# Side-chain changes in a nanobody against tubulin-specific chaperone A

The target is tubulin-specific chaperone A from the fungal group leotiomyceta, or possibly one domain of it, and the binder is a nanobody. The structures here are computed, and every outcome is a predicted shift in binding rather than a measurement.

Target: MAPPSALNIATQSVNRLVREESYYHKEQTSQEARIKKLQDEIAANSPDLDSNAPYVLKQEQTALEETKAVFGPLIDRIAGAVQKLEEQIAISESEGSASEEDLKKAKEALENGKKVTETV

Starting design: EVQLQASGGGLVQAGGSLRLSCAASRSLDDMLRIGWYRQAPGKQRELVASILGIDYTFYPDSVKGRFAISRDNAENTVYLQMNSLKPEDTAVYYCNTKDFDSRDFWGQGTQVTVSS

Here is the predicted structure of the unmutated complex.
């Protein structure tokens, strides 16, 4: 396979980062649900509760903090990747150096990246 | 399915260094989170380093400043550089990845033993 062009690299960068953003929102929702369930079980003082439950809760709370901390840097990185992709689209259109398919993929990635940075 | 092969463990004197490697059977770009964990006898498994997304790294205080996680995407390999090793770092070390479908994959452990 031929090495990826600068346009394709910039396209893939935006797509990867947007996918990460979507997943971290799903992960945060899942983490919050697990934390609430553990908190309720500990508060109910169930006799069958694993003796490690308070330790597991602390681990889950740390993981949630880790996930929440990602969004600031991630949004900044998406904005930078979007800017680079805009530049590569403009270069490719000026030079006529990219296929119609690659330009379509690039413009779709650009739209998705802009949506993410606009919801901040 | 992802296969992970961890290596690089061994016996080292306190104050010494080791570098662990974890070779993945799939591209690391397909992974949301990459981590190293350890488990000493009689203790709970604990995280020692992770990379979230492309390059956001996390370390617990017990190893911060001494351990460094990195990856080489061309080799599909994750590394853990461990410096200033202490006897309490003695454990089996495991690498782990999580993909974008929330599936966890674990490698075989590699033993690290730090003598005084």
């Amino acid at each position: 396979m031929a090495p990826p062009s600068a346009l394709n690299i910039a396209t893939q960068s935006v797509n990867r980062l947007v996918r990460e953003e979507s997943y971290y929102h799903k992960e945060q929702t899942s983490q919050e649900a697990r934390i609430k369930k553990l908190q309720d079980e500990i508060a109910a003082n169930s006799p069958d509760l694993d003796s490690n439950a308070p330790y597991v809760l602390k681990q889950e709370q740390t993981a949630l903090e880790e996930t929440k901390a990602v969004f600031g840097p991630l949004i900044d990185r998406i904005a930078g990747a979007v800017q680079k992709l805009e530049e590569q689209i403009a270069i490719s259109e000026s030079e006529g150096s990219a296929s119609e398919e690659d330009l379509k993929k690039a413009k779709e990635a650009l739209e998705n990246g802009k949506k993410v940075t606009e919801t901040v | 399915e992802v296969q992970l092969q961890a290596s690089g463990g061994g016996l080292v004197q306190a104050g010494g260094s080791l570098r662990l490697s974890c070779a993945a059977s799939r591209s690391l770009d397909d992974m949301l989170r990459i981590g190293w964990y350890r488990q000493a006898p009689g203790k709970q498994r604990e995280l020692v380093a992770s990379i979230l997304g492309i390059d956001y790294t996390f370390y617990p205080d017990s190893v911060k400043g001494r351990f460094a996680i990195s990856r080489d995407n061309a080799e599909n390999t994750v590394y853990l550089q461990m410096n200033s090793l202490k006897p309490e770092d003695t454990a089996v070390y495991y690498c782990n990845t999580k993909d974008f479908d929330s599936r966890d994959f674990w490698g075989q452990g590699t033993q690290v033993t730090v003598s005084s």

Residues are numbered sequentially along each chain, not by an antibody scheme. The starting design lies against a helical surface. In CDR1, the backbone of D29 and M31 hydrogen-bonds to target R16, L32 rests on target E20, Y23 and Y24, and R33 forms a salt bridge with target E66. In CDR2, S50 hydrogen-bonds to that same glutamate, L52, Y56 and F58 cover the target around E66 and V70, and D55 pairs with target R77. F100 in CDR3 lies across target R16, R19, E20 and Y23, while framework Q44 reaches target N52 and Y55.

All changes are in the binder. Each variant is built on and compared with the working design, the best so far.

1. L32I with G53D leaves predicted binding about the same. I32 keeps the leucine's packing in CDR1 but loses its backbone hydrogen bond to target Y24. In CDR2, D53 trades the glycine's backbone bond to that tyrosine for a salt bridge with target R16, while sitting near the like charge of target E20. Binder I54 gains contact with target P73, L74 and R77. Gains and losses may cancel, and neither change is kept.

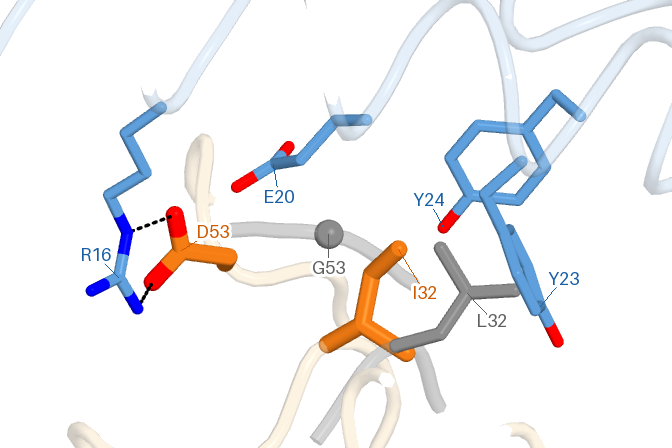
L32I and G53D beside target R16, E20, Y23 and Y24, with old side chains in gray, new ones in orange and target residues in blue. Each close-up shows one of several predicted models, with close polar atoms joined by dashes; only those that persist from model to model count as bonds in the text.

2. L28V, L52I and D101S together are predicted to destabilize the complex severely. No reliable bound arrangement emerges. Of the original residues, only L52 is well engaged, against target Y24, E66 and V70. A side chain branched nearer the backbone may fit poorly there, but the other changes cannot be excluded.

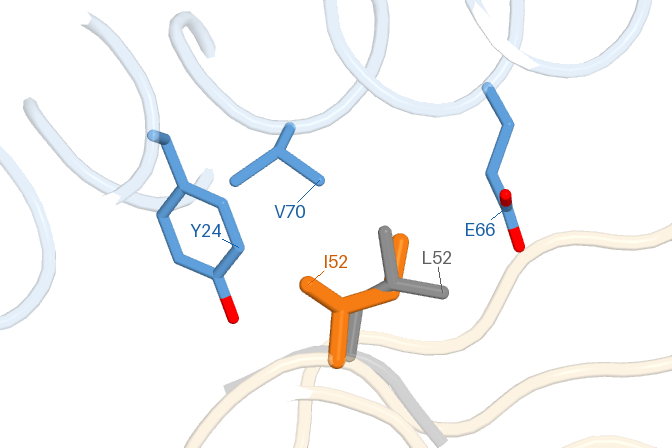
L52I with target Y24, E66 and V70.

3. The variant with D30S, D55E and Y56F is a poorer predicted binder. Position 30 makes no lasting contact either way, E55 preserves the salt bridge to target R77, and F56 adds target P73 to its packing on V70. Binder L32 loses its backbone bond to target Y24, but the contacts offer no clear explanation for the decline.

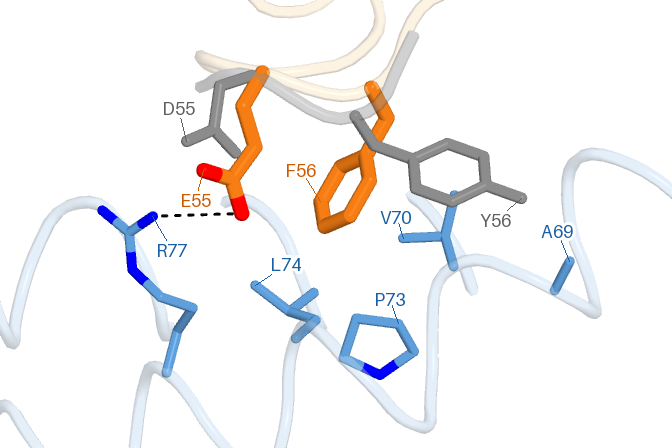
Y56F and D55E near target A69, V70, P73, L74 and R77.

4. Combining G53D, Y56F and F100W is computed to be favorable. D53 again pairs with target R16, and binder I54 again settles against target P73, L74 and R77. F56 spreads from target V70 onto A69 and P73, a nonpolar patch that plausibly suits a ring without a hydroxyl. W100 retains target R16, R19 and E20 but leaves Y23. No single change can take the credit, and all three enter the working design.

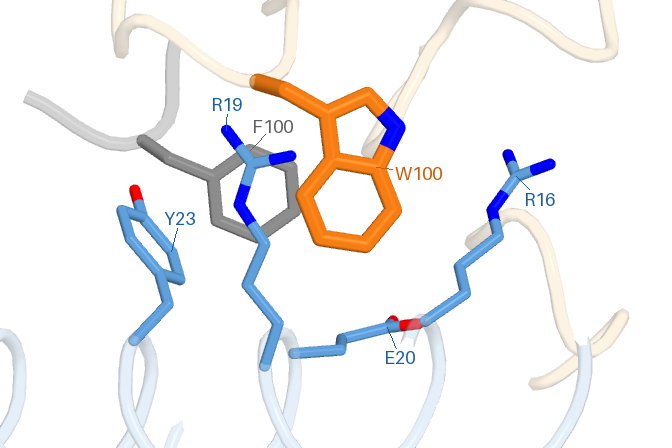
F100W among target R16, R19, E20 and Y23.

5. L32W and F58K give a much poorer predicted binder. The model cannot place it with confidence. Tryptophan may be too bulky where leucine meets target E20 and Y23. Lysine might seem suited to target E65 and E66, but it removes the ring that lies over them and T62. Either change could be responsible.

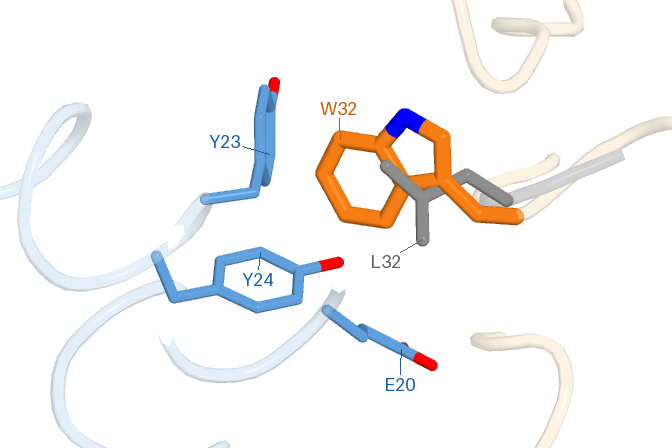
L32W, laid onto the earlier design's pose, with target E20, Y23 and Y24.

6. F56Y, F58N and W100L are computed to be strongly unfavorable as a set. Again there is no dependable pose. The hydroxyl returns to position 56, beside target A69, V70 and P73, and smaller side chains replace the rings at 58 and 100. Lost packing surface is a reasonable, unproven explanation.

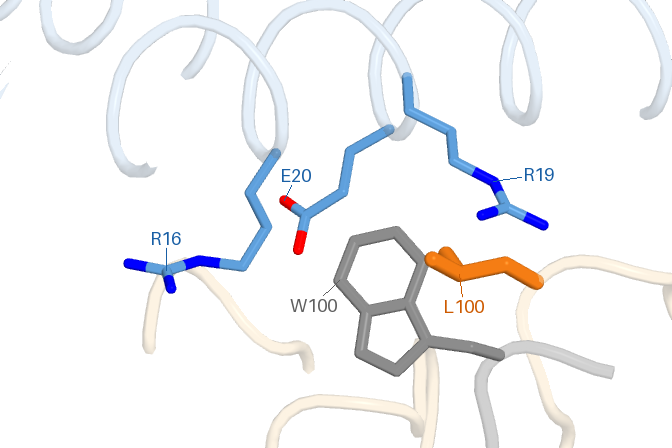
W100L beside target R16, R19 and E20.

7. L32I alone is computed to be neutral. Isoleucine adds target Y24 to the leucine's contacts with E20 and Y23, and binder S102 gains a hydrogen bond to target Y23, while binder I54 loses packing against target R77. Either aliphatic side chain appears acceptable, and the working design keeps leucine.

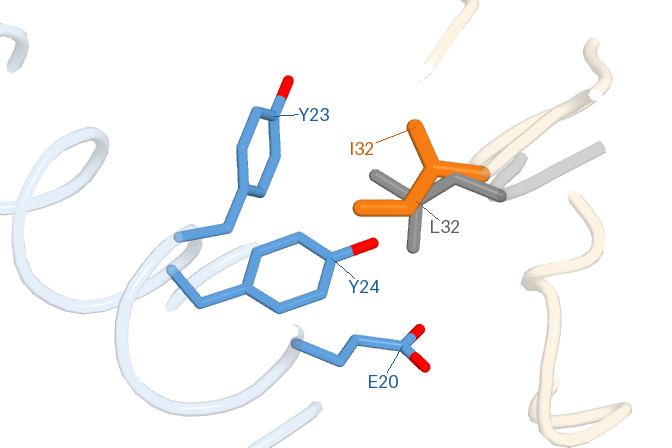
L32I with target E20, Y23 and Y24.

8. The pair L52F and F58R is predicted to destabilize the complex. F52 keeps the leucine's contacts with target Y24 and V70 and adds E66. R58 touches target E66 and A69 but gives up T62 and E65, and it forms no salt bridge. A flexible cation may be a poor substitute for a flat ring here, although F52 could also contribute.

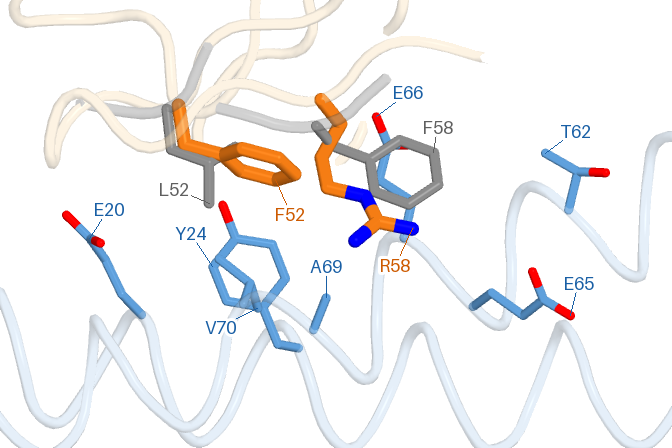
L52F and F58R with target E20, Y24, T62, E65, E66, A69 and V70.

9. With L32I, R33A and W100S, the variant is a far poorer predicted binder. Its position on the target is uncertain. Since L32I is tolerated alone, suspicion falls on the other changes: alanine cannot make the salt bridge to target E66, and serine cannot replace the tryptophan's cover over target R16, R19 and E20.

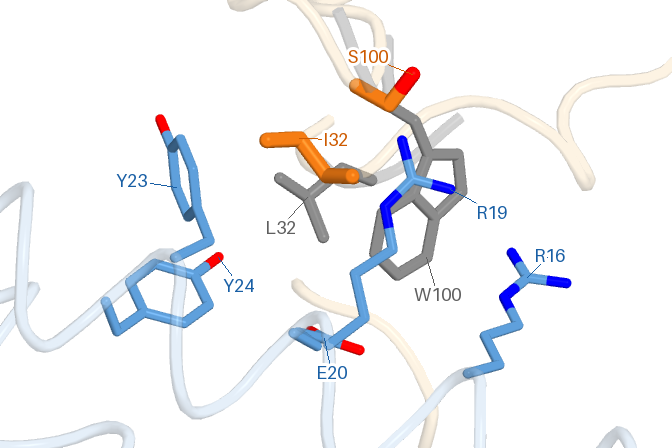
L32I and W100S, laid onto the earlier design's pose, near target R16, R19, E20, Y23 and Y24.

10. D53N, F58T and K98S are predicted to destabilize the complex greatly. No convincing pose is found. The changes remove the charge that pairs with target R16, the ring over target T62, E65 and E66, and a CDR3 lysine that only grazes target Y23. Loss of F58 is common to several declines, though never tested alone.

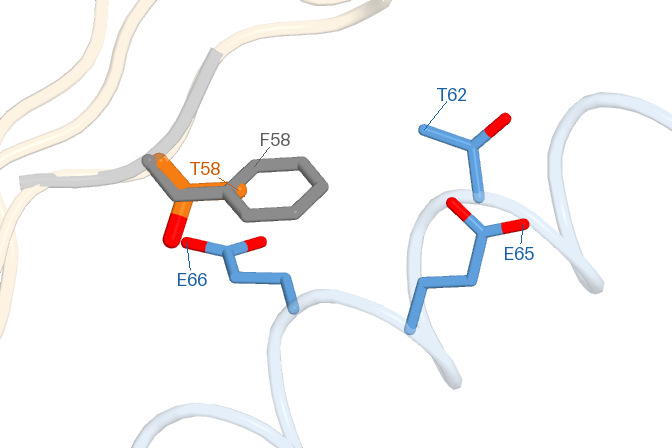
F58T, laid onto the earlier design's pose, with target T62, E65 and E66.

11. K98R makes no appreciable difference to predicted binding. Where lysine only brushes target Y23, arginine forms a salt bridge with target E27. Such a pair may gain little over the same charges in water, and the change is not kept.

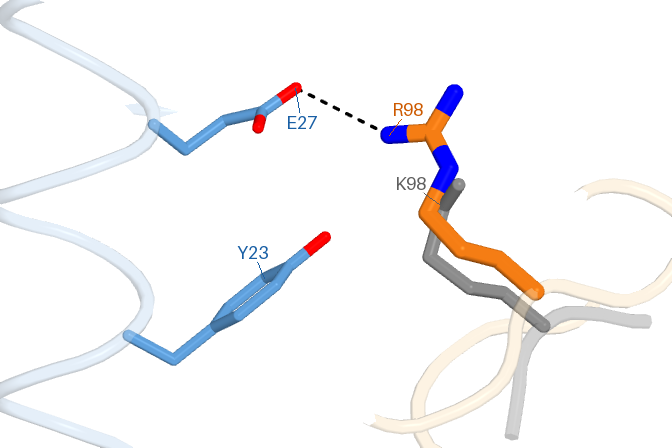
K98R with target Y23 and E27.

12. D29W is neither a better nor a poorer predicted binder. Both residues hydrogen-bond to target R16 through the backbone, which probably explains why such different side chains are interchangeable. Aspartate stays.

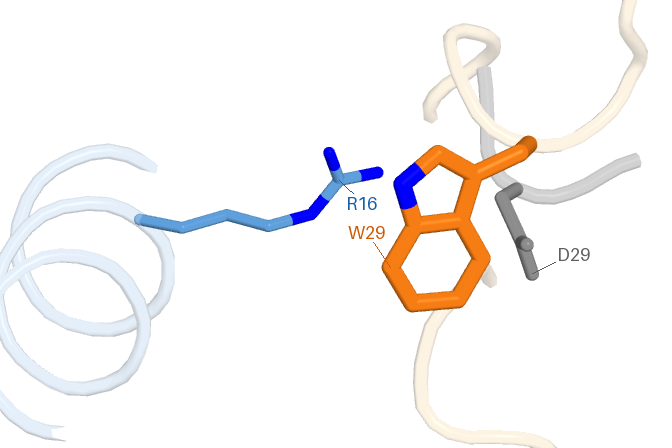
D29W beside target R16.

13. Together, L32I and S102T are predicted to stabilize the complex. In CDR3, T102 packs against target Y23, which serine scarcely reaches, while I32 keeps that tyrosine and lets go of target E20. Binder K98 also meets target Y23, and binder D101 pairs with target R19. Since L32I alone is neutral, the threonine's extra methyl group may be what helps, perhaps in concert with isoleucine. Both changes are carried forward.

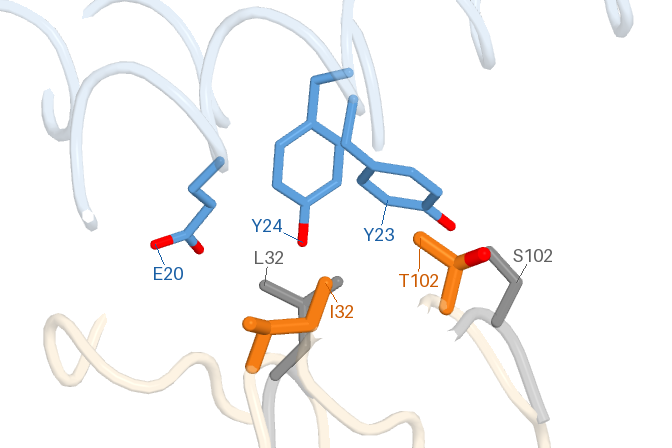
L32I and S102T with target E20, Y23 and Y24.

14. The single change L52H yields a better predicted binder. Histidine keeps the leucine's packing on target Y24 and V70, adds packing on E66, and hydrogen-bonds to both Y24 and E66. A compact polar ring appears to suit this partly polar site by filling space and satisfying its neighbors at once. Binder I32 regains target E20 and Y24, although the D101 salt bridge to target R19 is lost. H52 joins the working design.

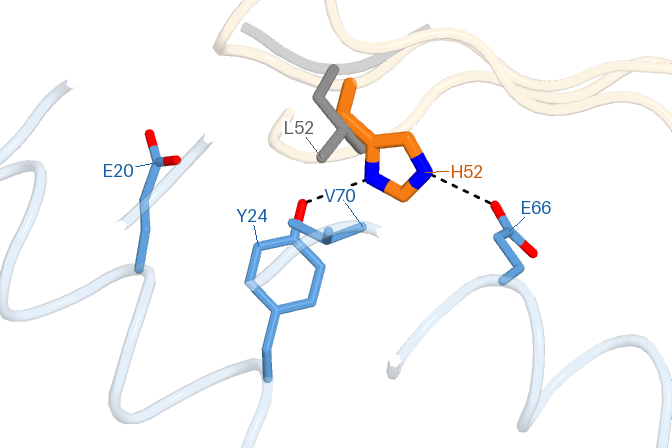
L52H among target E20, Y24, E66 and V70.

15. I32T with F58N is computed to be unfavorable. T32 hydrogen-bonds to target Y23 and, through its backbone, to Y24, but retains packing only on Y23. N58 keeps target E66 and loses T62 and E65. The new hydrogen bonds apparently do not repay the lost packing.

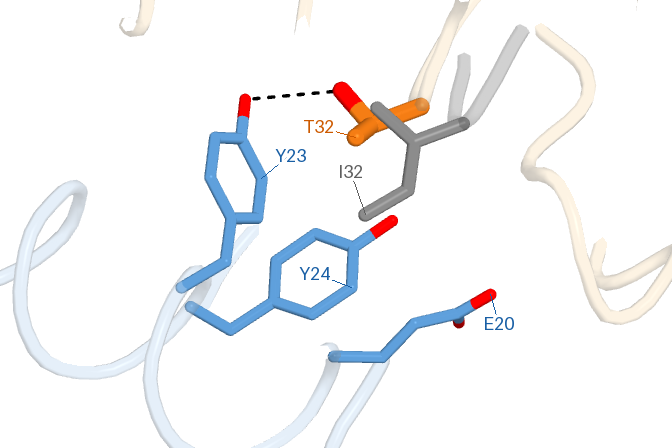
I32T with target E20, Y23 and Y24.

16. D53L and T102S leave the predicted stability essentially unchanged. L53 still touches target E20, shedding both the salt bridge to R16 and the repulsion from E20, which may offset each other. S102 exchanges packing on target Y23 for a hydrogen bond to E27. Neither D53 nor T102 therefore looks indispensable, but the working design retains both.

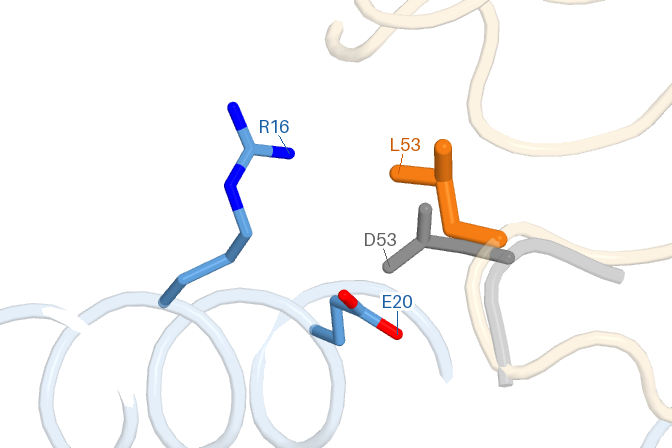
D53L between target R16 and E20.

The best design overall is variant 14, which carries L32I, L52H, G53D, Y56F, F100W and S102T. It is a far better predicted binder than the starting design, and its interface is modelled with confidence.

Final design: EVQLQASGGGLVQAGGSLRLSCAASRSLDDMIRIGWYRQAPGKQRELVASIHDIDFTFYPDSVKGRFAISRDNAENTVYLQMNSLKPEDTAVYYCNTKDWDTRDFWGQGTQVTVSS

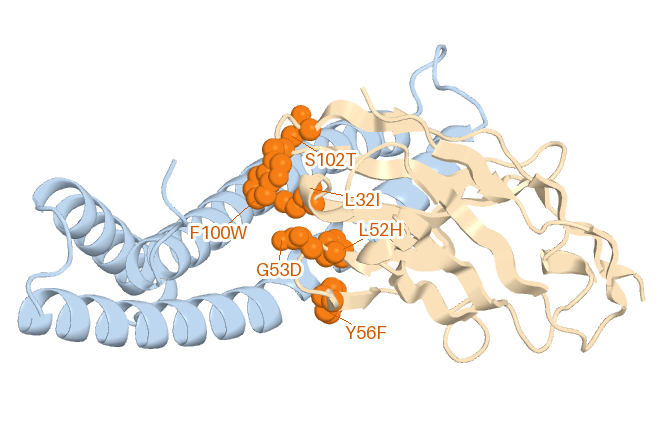
The whole final complex, with the target in pale blue, the binder in pale orange and side chains that differ from the start as orange spheres.

On this target, the predictions favor broad packing with a few well-placed polar groups. The clearest case is histidine at binder position 52, bonding to target Y24 and E66, with binder R33 and S50 also engaging that glutamate. The favored design places aromatic rings at 56 on target A69, V70 and P73, at 58 over target T62, E65 and E66, and at 100 across target R16, R19 and E20. Binder I54 covers target P73, L74 and R77, while a medium aliphatic residue at 32 and threonine at 102 meet target Y23. Positions 29, 53 and 98 appear more permissive.

The predictions argue against small or charged replacements for F58, shrinking W100, removing R33, and tryptophan or threonine at 32, although each warning comes from combined changes. An added salt bridge or hydrogen bond does not by itself ensure better predicted binding, particularly when packing is given up for it.